# Side-chain replacements in a nanobody against a putative Se/S carrier protein

The starting design is a 118-residue nanobody (VHH) modelled with all three CDRs against the strands, loops and a helix of its target. That target is a putative Se/S carrier protein-like domain-containing protein from Syntrophomonadaceae, or possibly one domain of it.

Target sequence: MDKSLFRTNDYCLFTFGSTSHALKAEAHLKRIGANFITIPTLREISASCGLSIKMYCDNREAYYCSIKENNILVDGVYHVTKRGNKLELQKIEGK

Starting nanobody: QVQLQESGGGLVQAGGSLRLSCAASGSTFSNLIMGWYRQAPGKEREFVAAIDIFGTTDYADSVKGRFTISRDNAKNTVYLQMNSLKPEDTAVYYCAVTDFREGERLYWGQGTQVTVSS

Structure prediction before any mutation:
Amino acid sequence: MDKSLFRTNDYCLFTFGSTSHALKAEAHLKRIGANFITIPTLREISASCGLSIKMYCDNREAYYCSIKENNILVDGVYHVTKRGNKLELQKIEGK
Amino acid sequence: QVQLQESGGGLVQAGGSLRLSCAASGSTFSNLIMGWYRQAPGKEREFVAAIDIFGTTDYADSVKGRFTISRDNAKNTVYLQMNSLKPEDTAVYYCAVTDFREGERLYWGQGTQVTVSS
Repeated sequence: MDKSLFRTNDYCLFTFGSTSHALKAEAHLKRIGANFITIPTLREISASCGLSIKMYCDNREAYYCSIKENNILVDGVYHVTKRGNKLELQKIEGK
Repeated sequence: QVQLQESGGGLVQAGGSLRLSCAASGSTFSNLIMGWYRQAPGKEREFVAAIDIFGTTDYADSVKGRFTISRDNAKNTVYLQMNSLKPEDTAVYYCAVTDFREGERLYWGQGTQVTVSS
């Protein structure tokens, strides 16, 4: 089932340690025409910044590398699966 | 709590235009993602358009090129400009906000009727 990022039940997230990096990431990904949206950081995730970037997981490696090459720090990467009203999270890159 | 108030619906001839508005009140994280859904008689409620706080949008294929979603962050208001309306667009249009603290649950307004006559 192919759903837009606003409605998909299976996606990946970048989280950030600061609002500065989240805003830089948003601006950068928009500039390069990336397919993403910005959402509030899920309550289940312990992060300093309340903004997260949501994308299809197939794009996560390319977007991560692009952000890193531009000196923008990602705090965490998560795979999220929604079942009904419950979210299941798996941290992909734990550093 | 978020409260949603839609306006701008009405009766219009095919080929015409309408602009829907939805003001969100309440101080919540859920106002970051706003959108529109619609429900025609005898059909399930369907996605129309959504927008994030930075202006990234998506549209249902059936409305692409005819409808434009936009938002005014200072007013917490989302708009749906509907052009080139067709009888198939006849429905109750609902404003929606996503609550990310409750598993991405949607909150709905009461809806506004759009009727497109031939």

Numbering runs sequentially along each chain and follows no antibody scheme. In CDR1, L32 rests on target P40, and I33 on target F6 and I39. In CDR2, A50, D52 and D58 also gather around F6, with D52 hydrogen bonding to the backbone of target T38 and D58 to target S4. Binder F54 lies against target L23, E26, T38 and L51, while framework F47 meets target R7. In CDR3, F100 covers target I39 and P40, and E104 makes polar contacts with target Y11, K54 and K82.

All structures and outcomes here come from computational prediction, and none from an assay. Each mutant is compared with the parent, meaning the best design so far, and every replacement is in the binder.

## L32->F + T56->I + D58->S + E102->Q

This mutant is a far poorer predicted binder, so the starting design remains the parent. It enlarges L32 beside target P40 and removes the D58 carboxylate that bonds to target S4. Binder T56 only brushes the target, and E102 has no stable contact. The mutant cannot be placed reliably, which leaves its new contacts unknown.

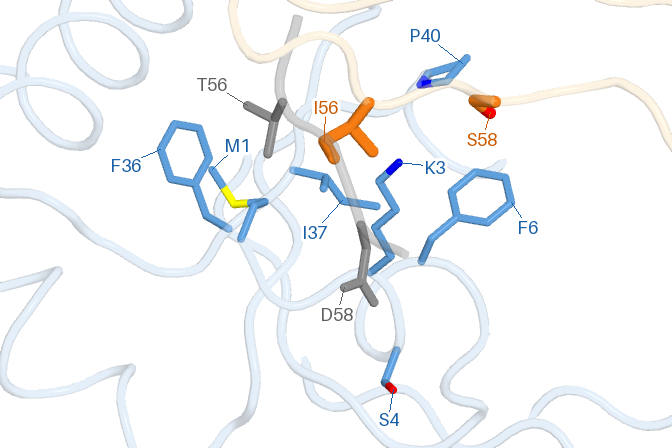
T56->I and D58->S near target S4, F6, F36 and I37, with old side chains gray, new ones orange and target residues blue. Only one of the repeated predictions is pictured each time, with dashes for its possible hydrogen bonds; a bond that most other predictions lack is treated as absent in the text.

## M34->A + T56->H

The pair is predicted to be severely damaging. Binder M34 makes no lasting contact, and T56 only grazes target F6, K30, F36 and I37, yet no convincing complex emerges once both are replaced. Such light contacts do not explain the loss.

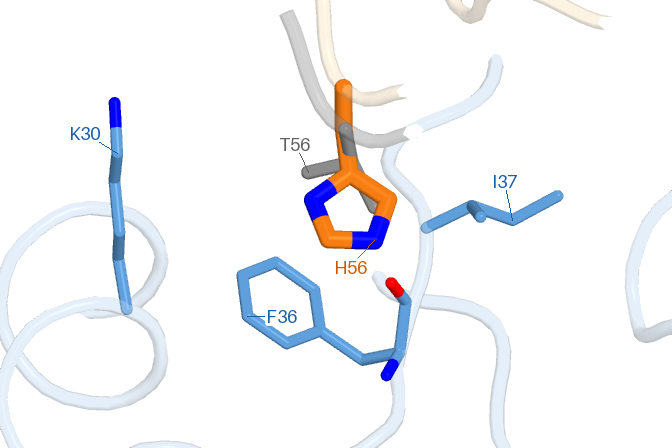
T56->H beside target K30, F36 and I37.

## T56->Y + D58->K

Tyrosine and lysine here make a much poorer predicted binder, with an uncertain position on the target. A large ring replaces the small threonine, and the aspartate contacting target S4 and F6 gives way to a long, positive side chain. Either crowding or the charge reversal could be responsible.

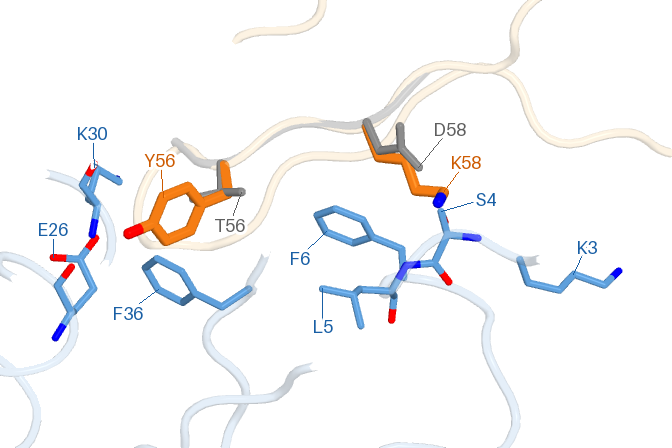
D58->K and T56->Y, overlaid on the parent's pose, near target S4, F6, E26 and K30.

## D58->I + F100->D

Heavy damage is predicted for this combination, and no dependable pose is found. Isoleucine has no side-chain group to bond with target S4. Aspartate puts a charge where F100 covers target I39 and P40, probably a poor match for that nonpolar surface.

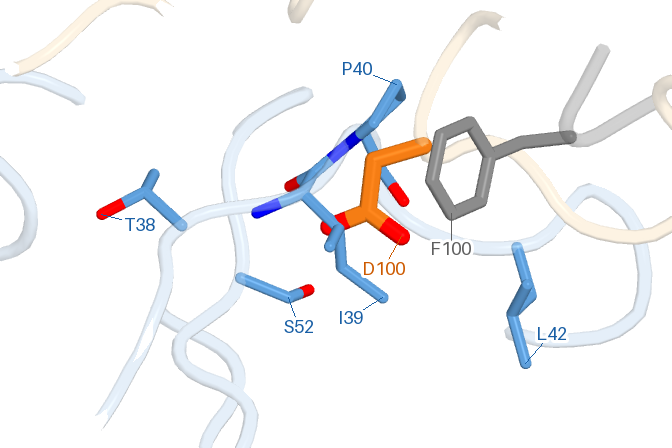
F100->D, overlaid on the parent's pose, near target I39, P40 and L42.

## N31->T + M34->A + T98->E + F100->Y

This mutant is a better predicted binder, and all four replacements carry forward. Y100 keeps the ring contact with target I39, trades P40 for L42 and K54, and hydrogen bonds to K54. Tyrosine plausibly suits a hydrophobic patch with a polar edge, although its contribution is not isolated. Binder T31 and E98 now graze target P40 and F6 respectively, while A34 makes no stable contact.

Elsewhere, binder Y37 gains a hydrogen bond to target R7, and binder D52 and I53 settle against target I37 and T38 respectively. Binder L32 loses its packing with target P40, and G103 its backbone bond to target K82. Since M34->A is accommodated here, suspicion for the earlier pair falls on T56->H.

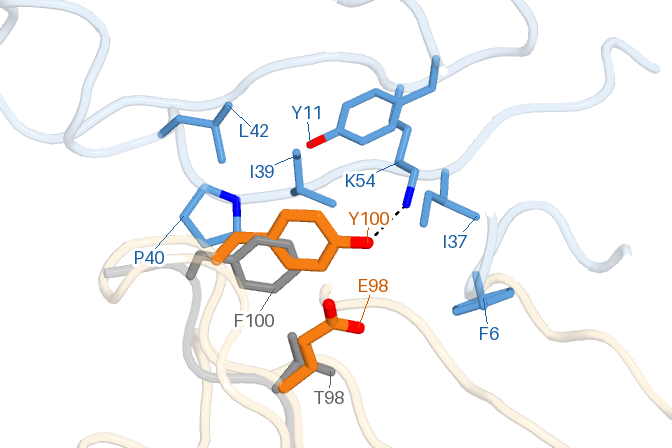
F100->Y and T98->E with target F6, I39, L42 and K54.

## T31->W + R105->E

These replacements are predicted to be advantageous, and the mutant becomes the parent. Where threonine only skims target P40, tryptophan spreads over P40, G50 and L51, as a broad ring can on a nonpolar surface. Binder position 105 has no stable contact before or after. The added packing is therefore the likelier cause, though a longer-range charge effect remains possible.

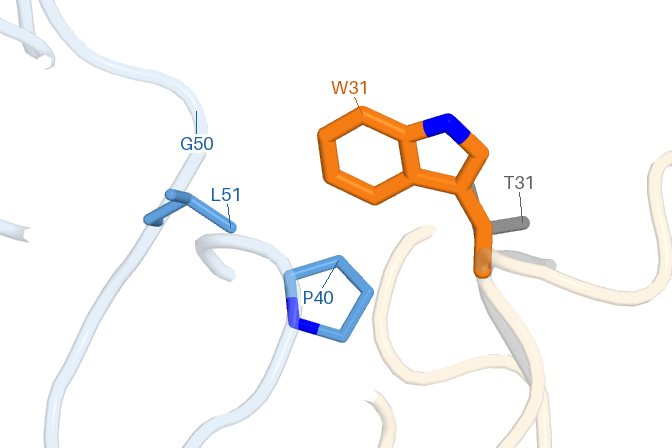
T31->W with target P40, G50 and L51.

## D52->G + T56->N + D58->V + E102->R

The result is a far poorer predicted binder, which is set aside. Glycine loses the D52 bond to the target T38 backbone, and valine gives up target S4 and F6 for I37. In the parent, E102 forms a salt bridge with target R43, whereas the like-charged arginine finds no steady partner.

Binder F47 also loses target R7, and F54 loses target E26 and K30. New bonds from binder N56 to the backbone of target F36 and T38, and from binder Y37 to target D2, evidently do not compensate.

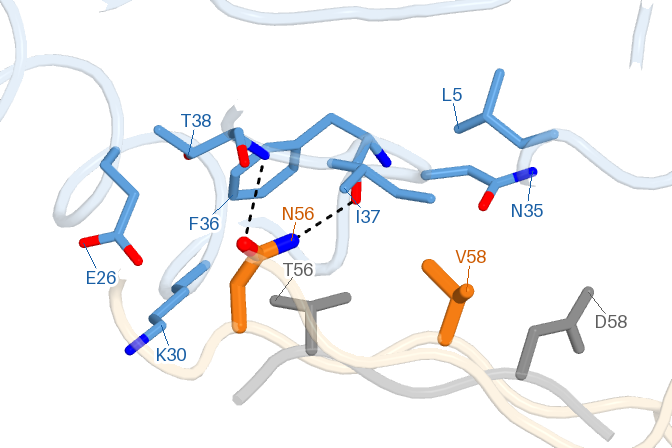
T56->N and D58->V near target F36, I37 and T38.

## A50->F + D58->L + Y100->W + E104->Y

This set is predicted to be very damaging and leaves the binding geometry unresolved. Phenylalanine adds bulk where A50 already touches target F6. The other replacements remove the groups through which binder D58, Y100 and E104 bond to target S4, K54 and Y11 respectively. Crowding and lost polar contacts may both contribute.

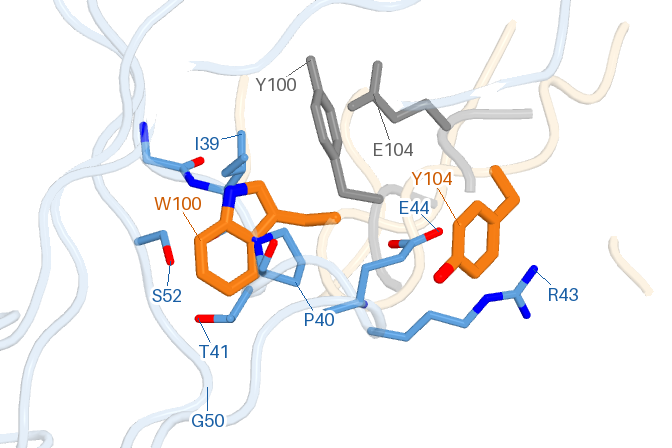
Y100->W and E104->Y, overlaid on the parent's pose, near target I39, P40, R43 and E44.

## D52->T + I53->V + T56->D + Y100->I

A much poorer predicted binder results, without a trustworthy pose. In the parent, D52 bonds to the target T38 backbone and I53 lies along target T38, I39 and P40, contacts that threonine and valine may not reproduce. Isoleucine at binder position 100 also lacks the ring and hydroxyl that meet target K54.

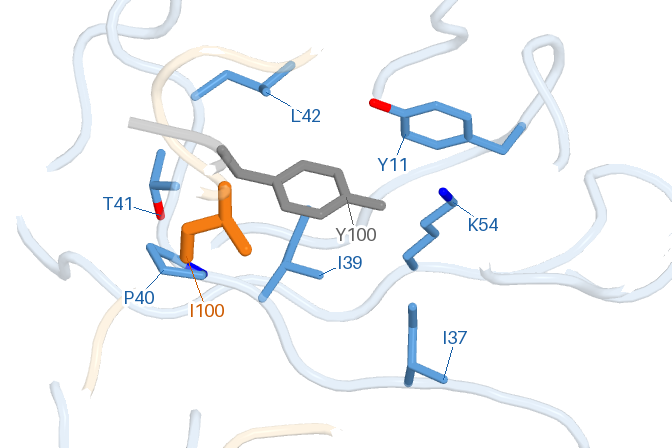
Y100->I, overlaid on the parent's pose, near target I39, L42 and K54.

## T56->H

Even alone, this replacement is predicted to be severely damaging, and the nanobody no longer docks convincingly. T56 sits at the edge of contact with target F6, K30, F36 and I37. Perhaps an imidazole ring does not fit there, or the branched threonine helps shape CDR2. Light contact does not mean a position is free to vary.

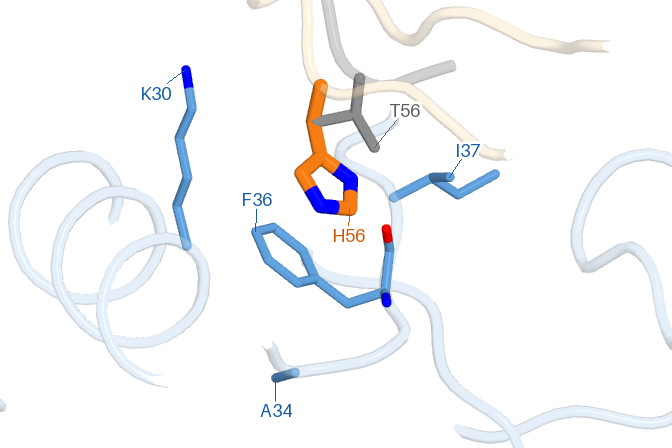
T56->H near target K30, A34, F36 and I37.

## R101->Y + E104->L

This pair gives a far poorer predicted binder whose placement is unclear. The parent's R101 rests on target P40, while E104 bonds to target Y11 and touches L42 and L87. Leucine could offer nonpolar packing but no side-chain hydrogen bond. That may matter, though its effect cannot be separated from the tyrosine's.

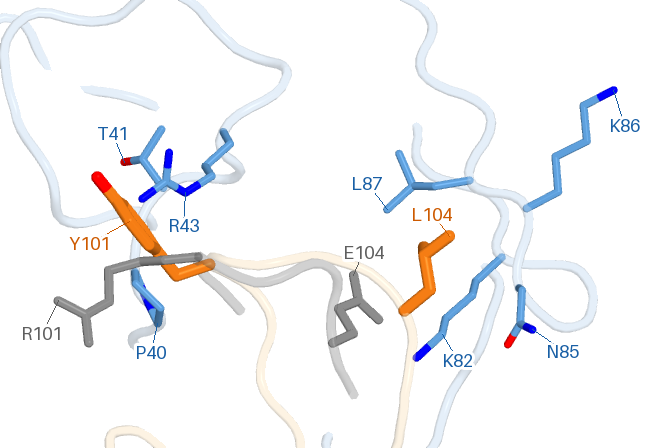
E104->L and R101->Y near target P40, R43, K82 and L87.

## D58->A + R101->K

The prediction is again strongly damaging, with no reliable complex to inspect. Alanine removes the group that bonds to target S4. Lysine keeps the positive charge near target P40 but lacks arginine's flat guanidinium group, so either replacement could be at fault.

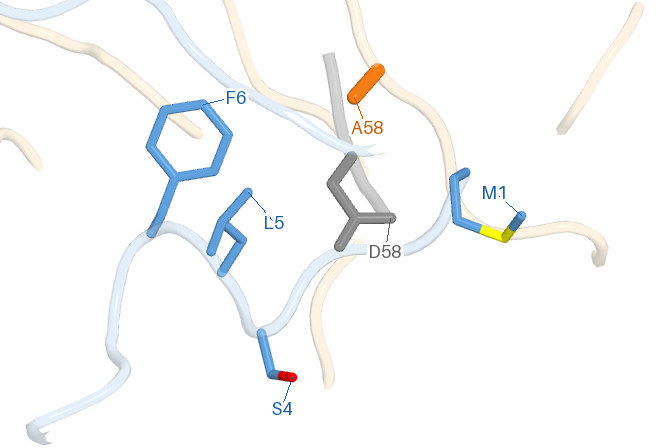
D58->A beside target S4, L5 and F6.

## T56->N + L106->Q

This mutant is a much poorer predicted binder. N56 gains hydrogen bonds to target E26 and K30, but binder F54 loses its backbone bond to K30, and Q106 drops leucine's faint contact with target R7. The new bonds may do little more than replace those to water, and the contacts do not account for so large a loss.

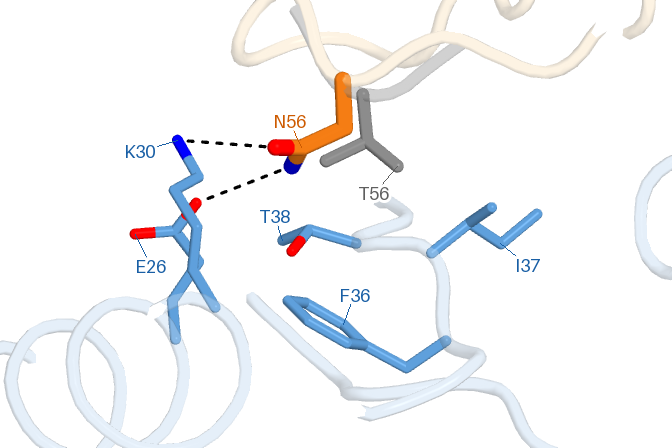
T56->N with target E26, K30 and F36.

## D58->K + R101->E

Reversing both charges is predicted to be highly damaging. The replacements affect the parent's contacts with target S4 and F6 through D58, and with target P40 through R101. Glutamate might seem a good partner for nearby target R43, but there is no credible pose to support that pairing.

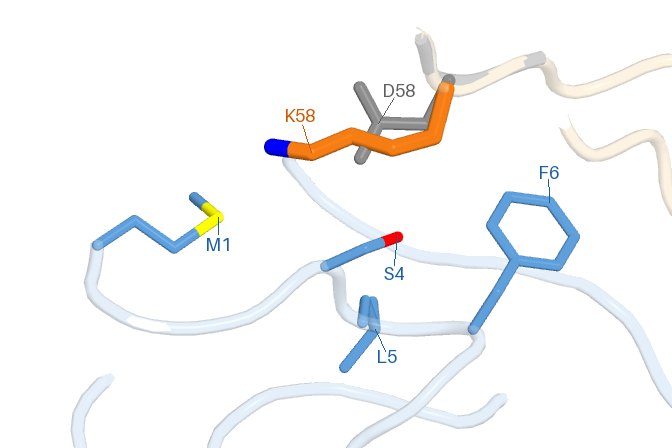
D58->K, overlaid on the parent's pose, near target S4, L5 and F6.

## F54->L

Leucine makes a better predicted binder and is kept in the new parent. It retains target E26 and T38 while giving up the packing with L23 and L51 and the backbone bond to K30.

Contacts also shift around target F6, which gains binder Y37, A96 and E98 and loses D52 and D58. Binder F47 leaves target R7. The smaller side chain may let the whole nanobody settle more favorably, even though it touches less of the target itself.

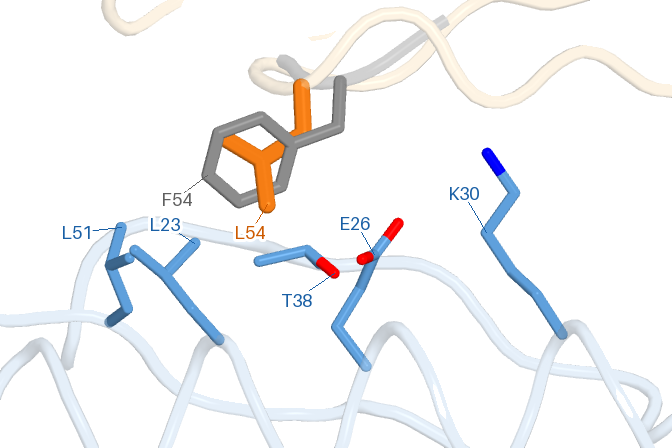
F54->L with target L23, E26, K30, T38 and L51.

## A34->W

Tryptophan at this position is predicted to be very damaging. Like alanine, it only brushes target F6, so the contacts offer no explanation. This position usually faces into a nanobody's core, where a large ring could disturb the support for CDR1.

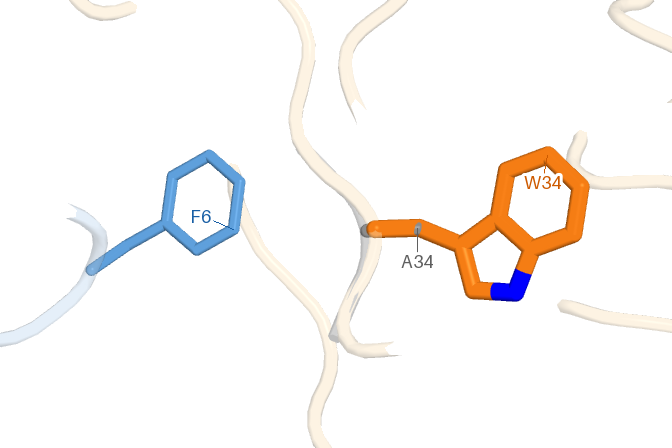
A34->W near target F6.

## Y100->M + R101->K

Together these yield a far poorer predicted binder with no settled orientation. Methionine lacks the ring and hydroxyl that Y100 presents to target I39, L42 and K54. In this parent, R101 lies against target P40 and C49 and bonds through its backbone to target R43, despite their like charges. Lysine may not fit in the same way.

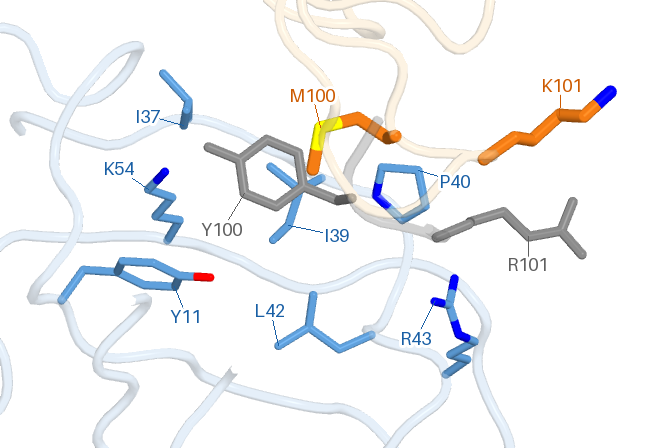
Y100->M and R101->K near target I39, P40, R43 and K54.

## W31->T + I53->T + T56->G + E98->L

Severe damage is predicted, and the mutant's contacts cannot be assigned. The threonines shrink the nonpolar surface that W31 and I53 offer around target P40. Glycine removes the hydroxyl of T56, which now bonds to target E26. Leucine replaces E98, which touches target F6 and R7 and bonds to the R7 backbone. Any of these could contribute.

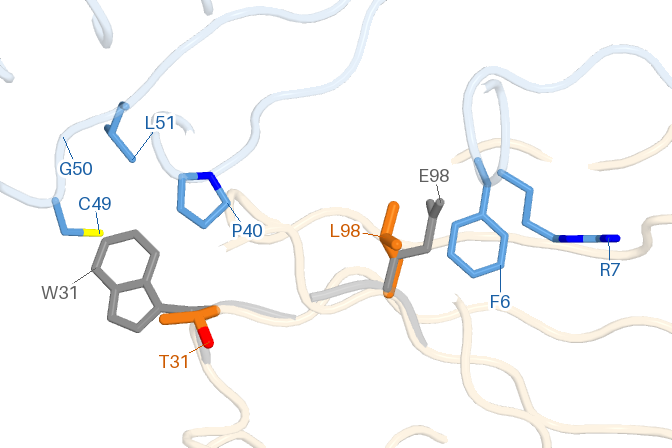
E98->L and W31->T, overlaid on the parent's pose, near target F6, R7, P40 and L51.

## I33->L + G35->L + V97->R + R101->Y

This combination is a much poorer predicted binder and gives no well-defined complex. Binder I33 sits against target F6 and I39, with G35 and V97 at the fringe of F6, so reshaping and enlarging them may crowd that ring. R101->Y also changes the side chain facing target P40 and C49.

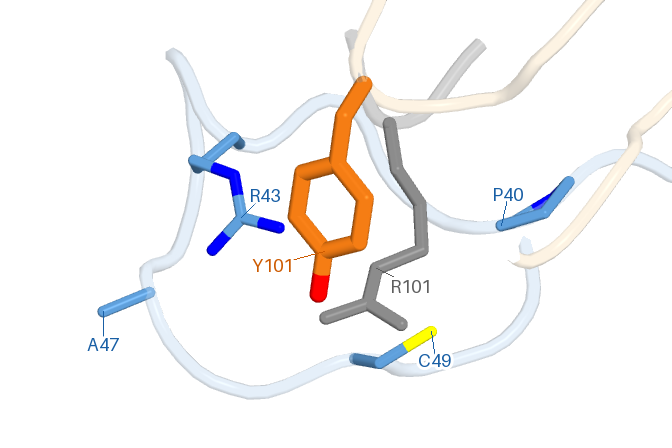
R101->Y, overlaid on the parent's pose, near target P40, R43 and C49.

## The resulting design and what the target wants

The best design overall is N31->W + M34->A + F54->L + T98->E + F100->Y + R105->E. It is a far better predicted binder than the start, with a confidently modelled interface.

Final sequence: QVQLQESGGGLVQAGGSLRLSCAASGSTFSWLIAGWYRQAPGKEREFVAAIDILGTTDYADSVKGRFTISRDNAKNTVYLQMNSLKPEDTAVYYCAVEDYREGEELYWGQGTQVTVSS

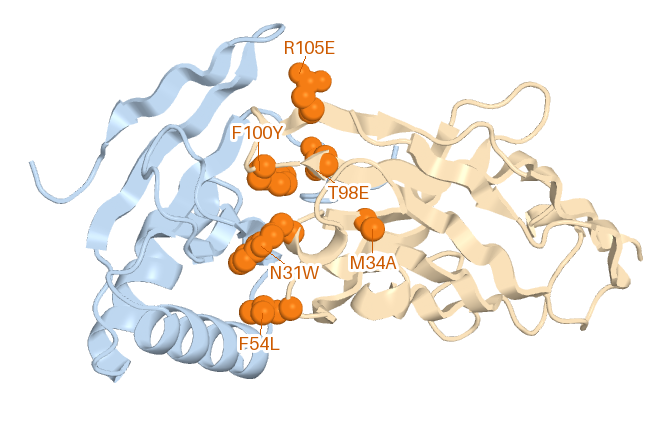
The whole final complex, with the target pale blue, the binder pale orange and side chains that differ from the start as orange spheres.

The predictions favor broad nonpolar cover around target I39 and P40, supplied by binder W31, I33, I53, Y100 and R101. Tyrosine at position 100 adds a hydrogen bond to target K54. Around target F6, they favor keeping binder A50 and A96 small, alongside I33, Y37 and E98. At binder position 54, leucine is preferred to phenylalanine, the only gain traced to a single replacement.

The favored polar contacts run from binder D52 to the target T38 backbone, T56 to target E26, E98 to the target R7 backbone, E102 to target R43, and E104 to target Y11 and K82.

The clearest things to avoid are histidine at binder position 56 and tryptophan at 34, each predicted to be damaging alone. Every mutant that replaces binder D52, T56, D58, R101, E102 or E104, or removes the ring at 100, also fares much worse. The predictions thus favor leaving those features intact, although most of that evidence comes from combined replacements, and D58 is not among the final design's main contacts.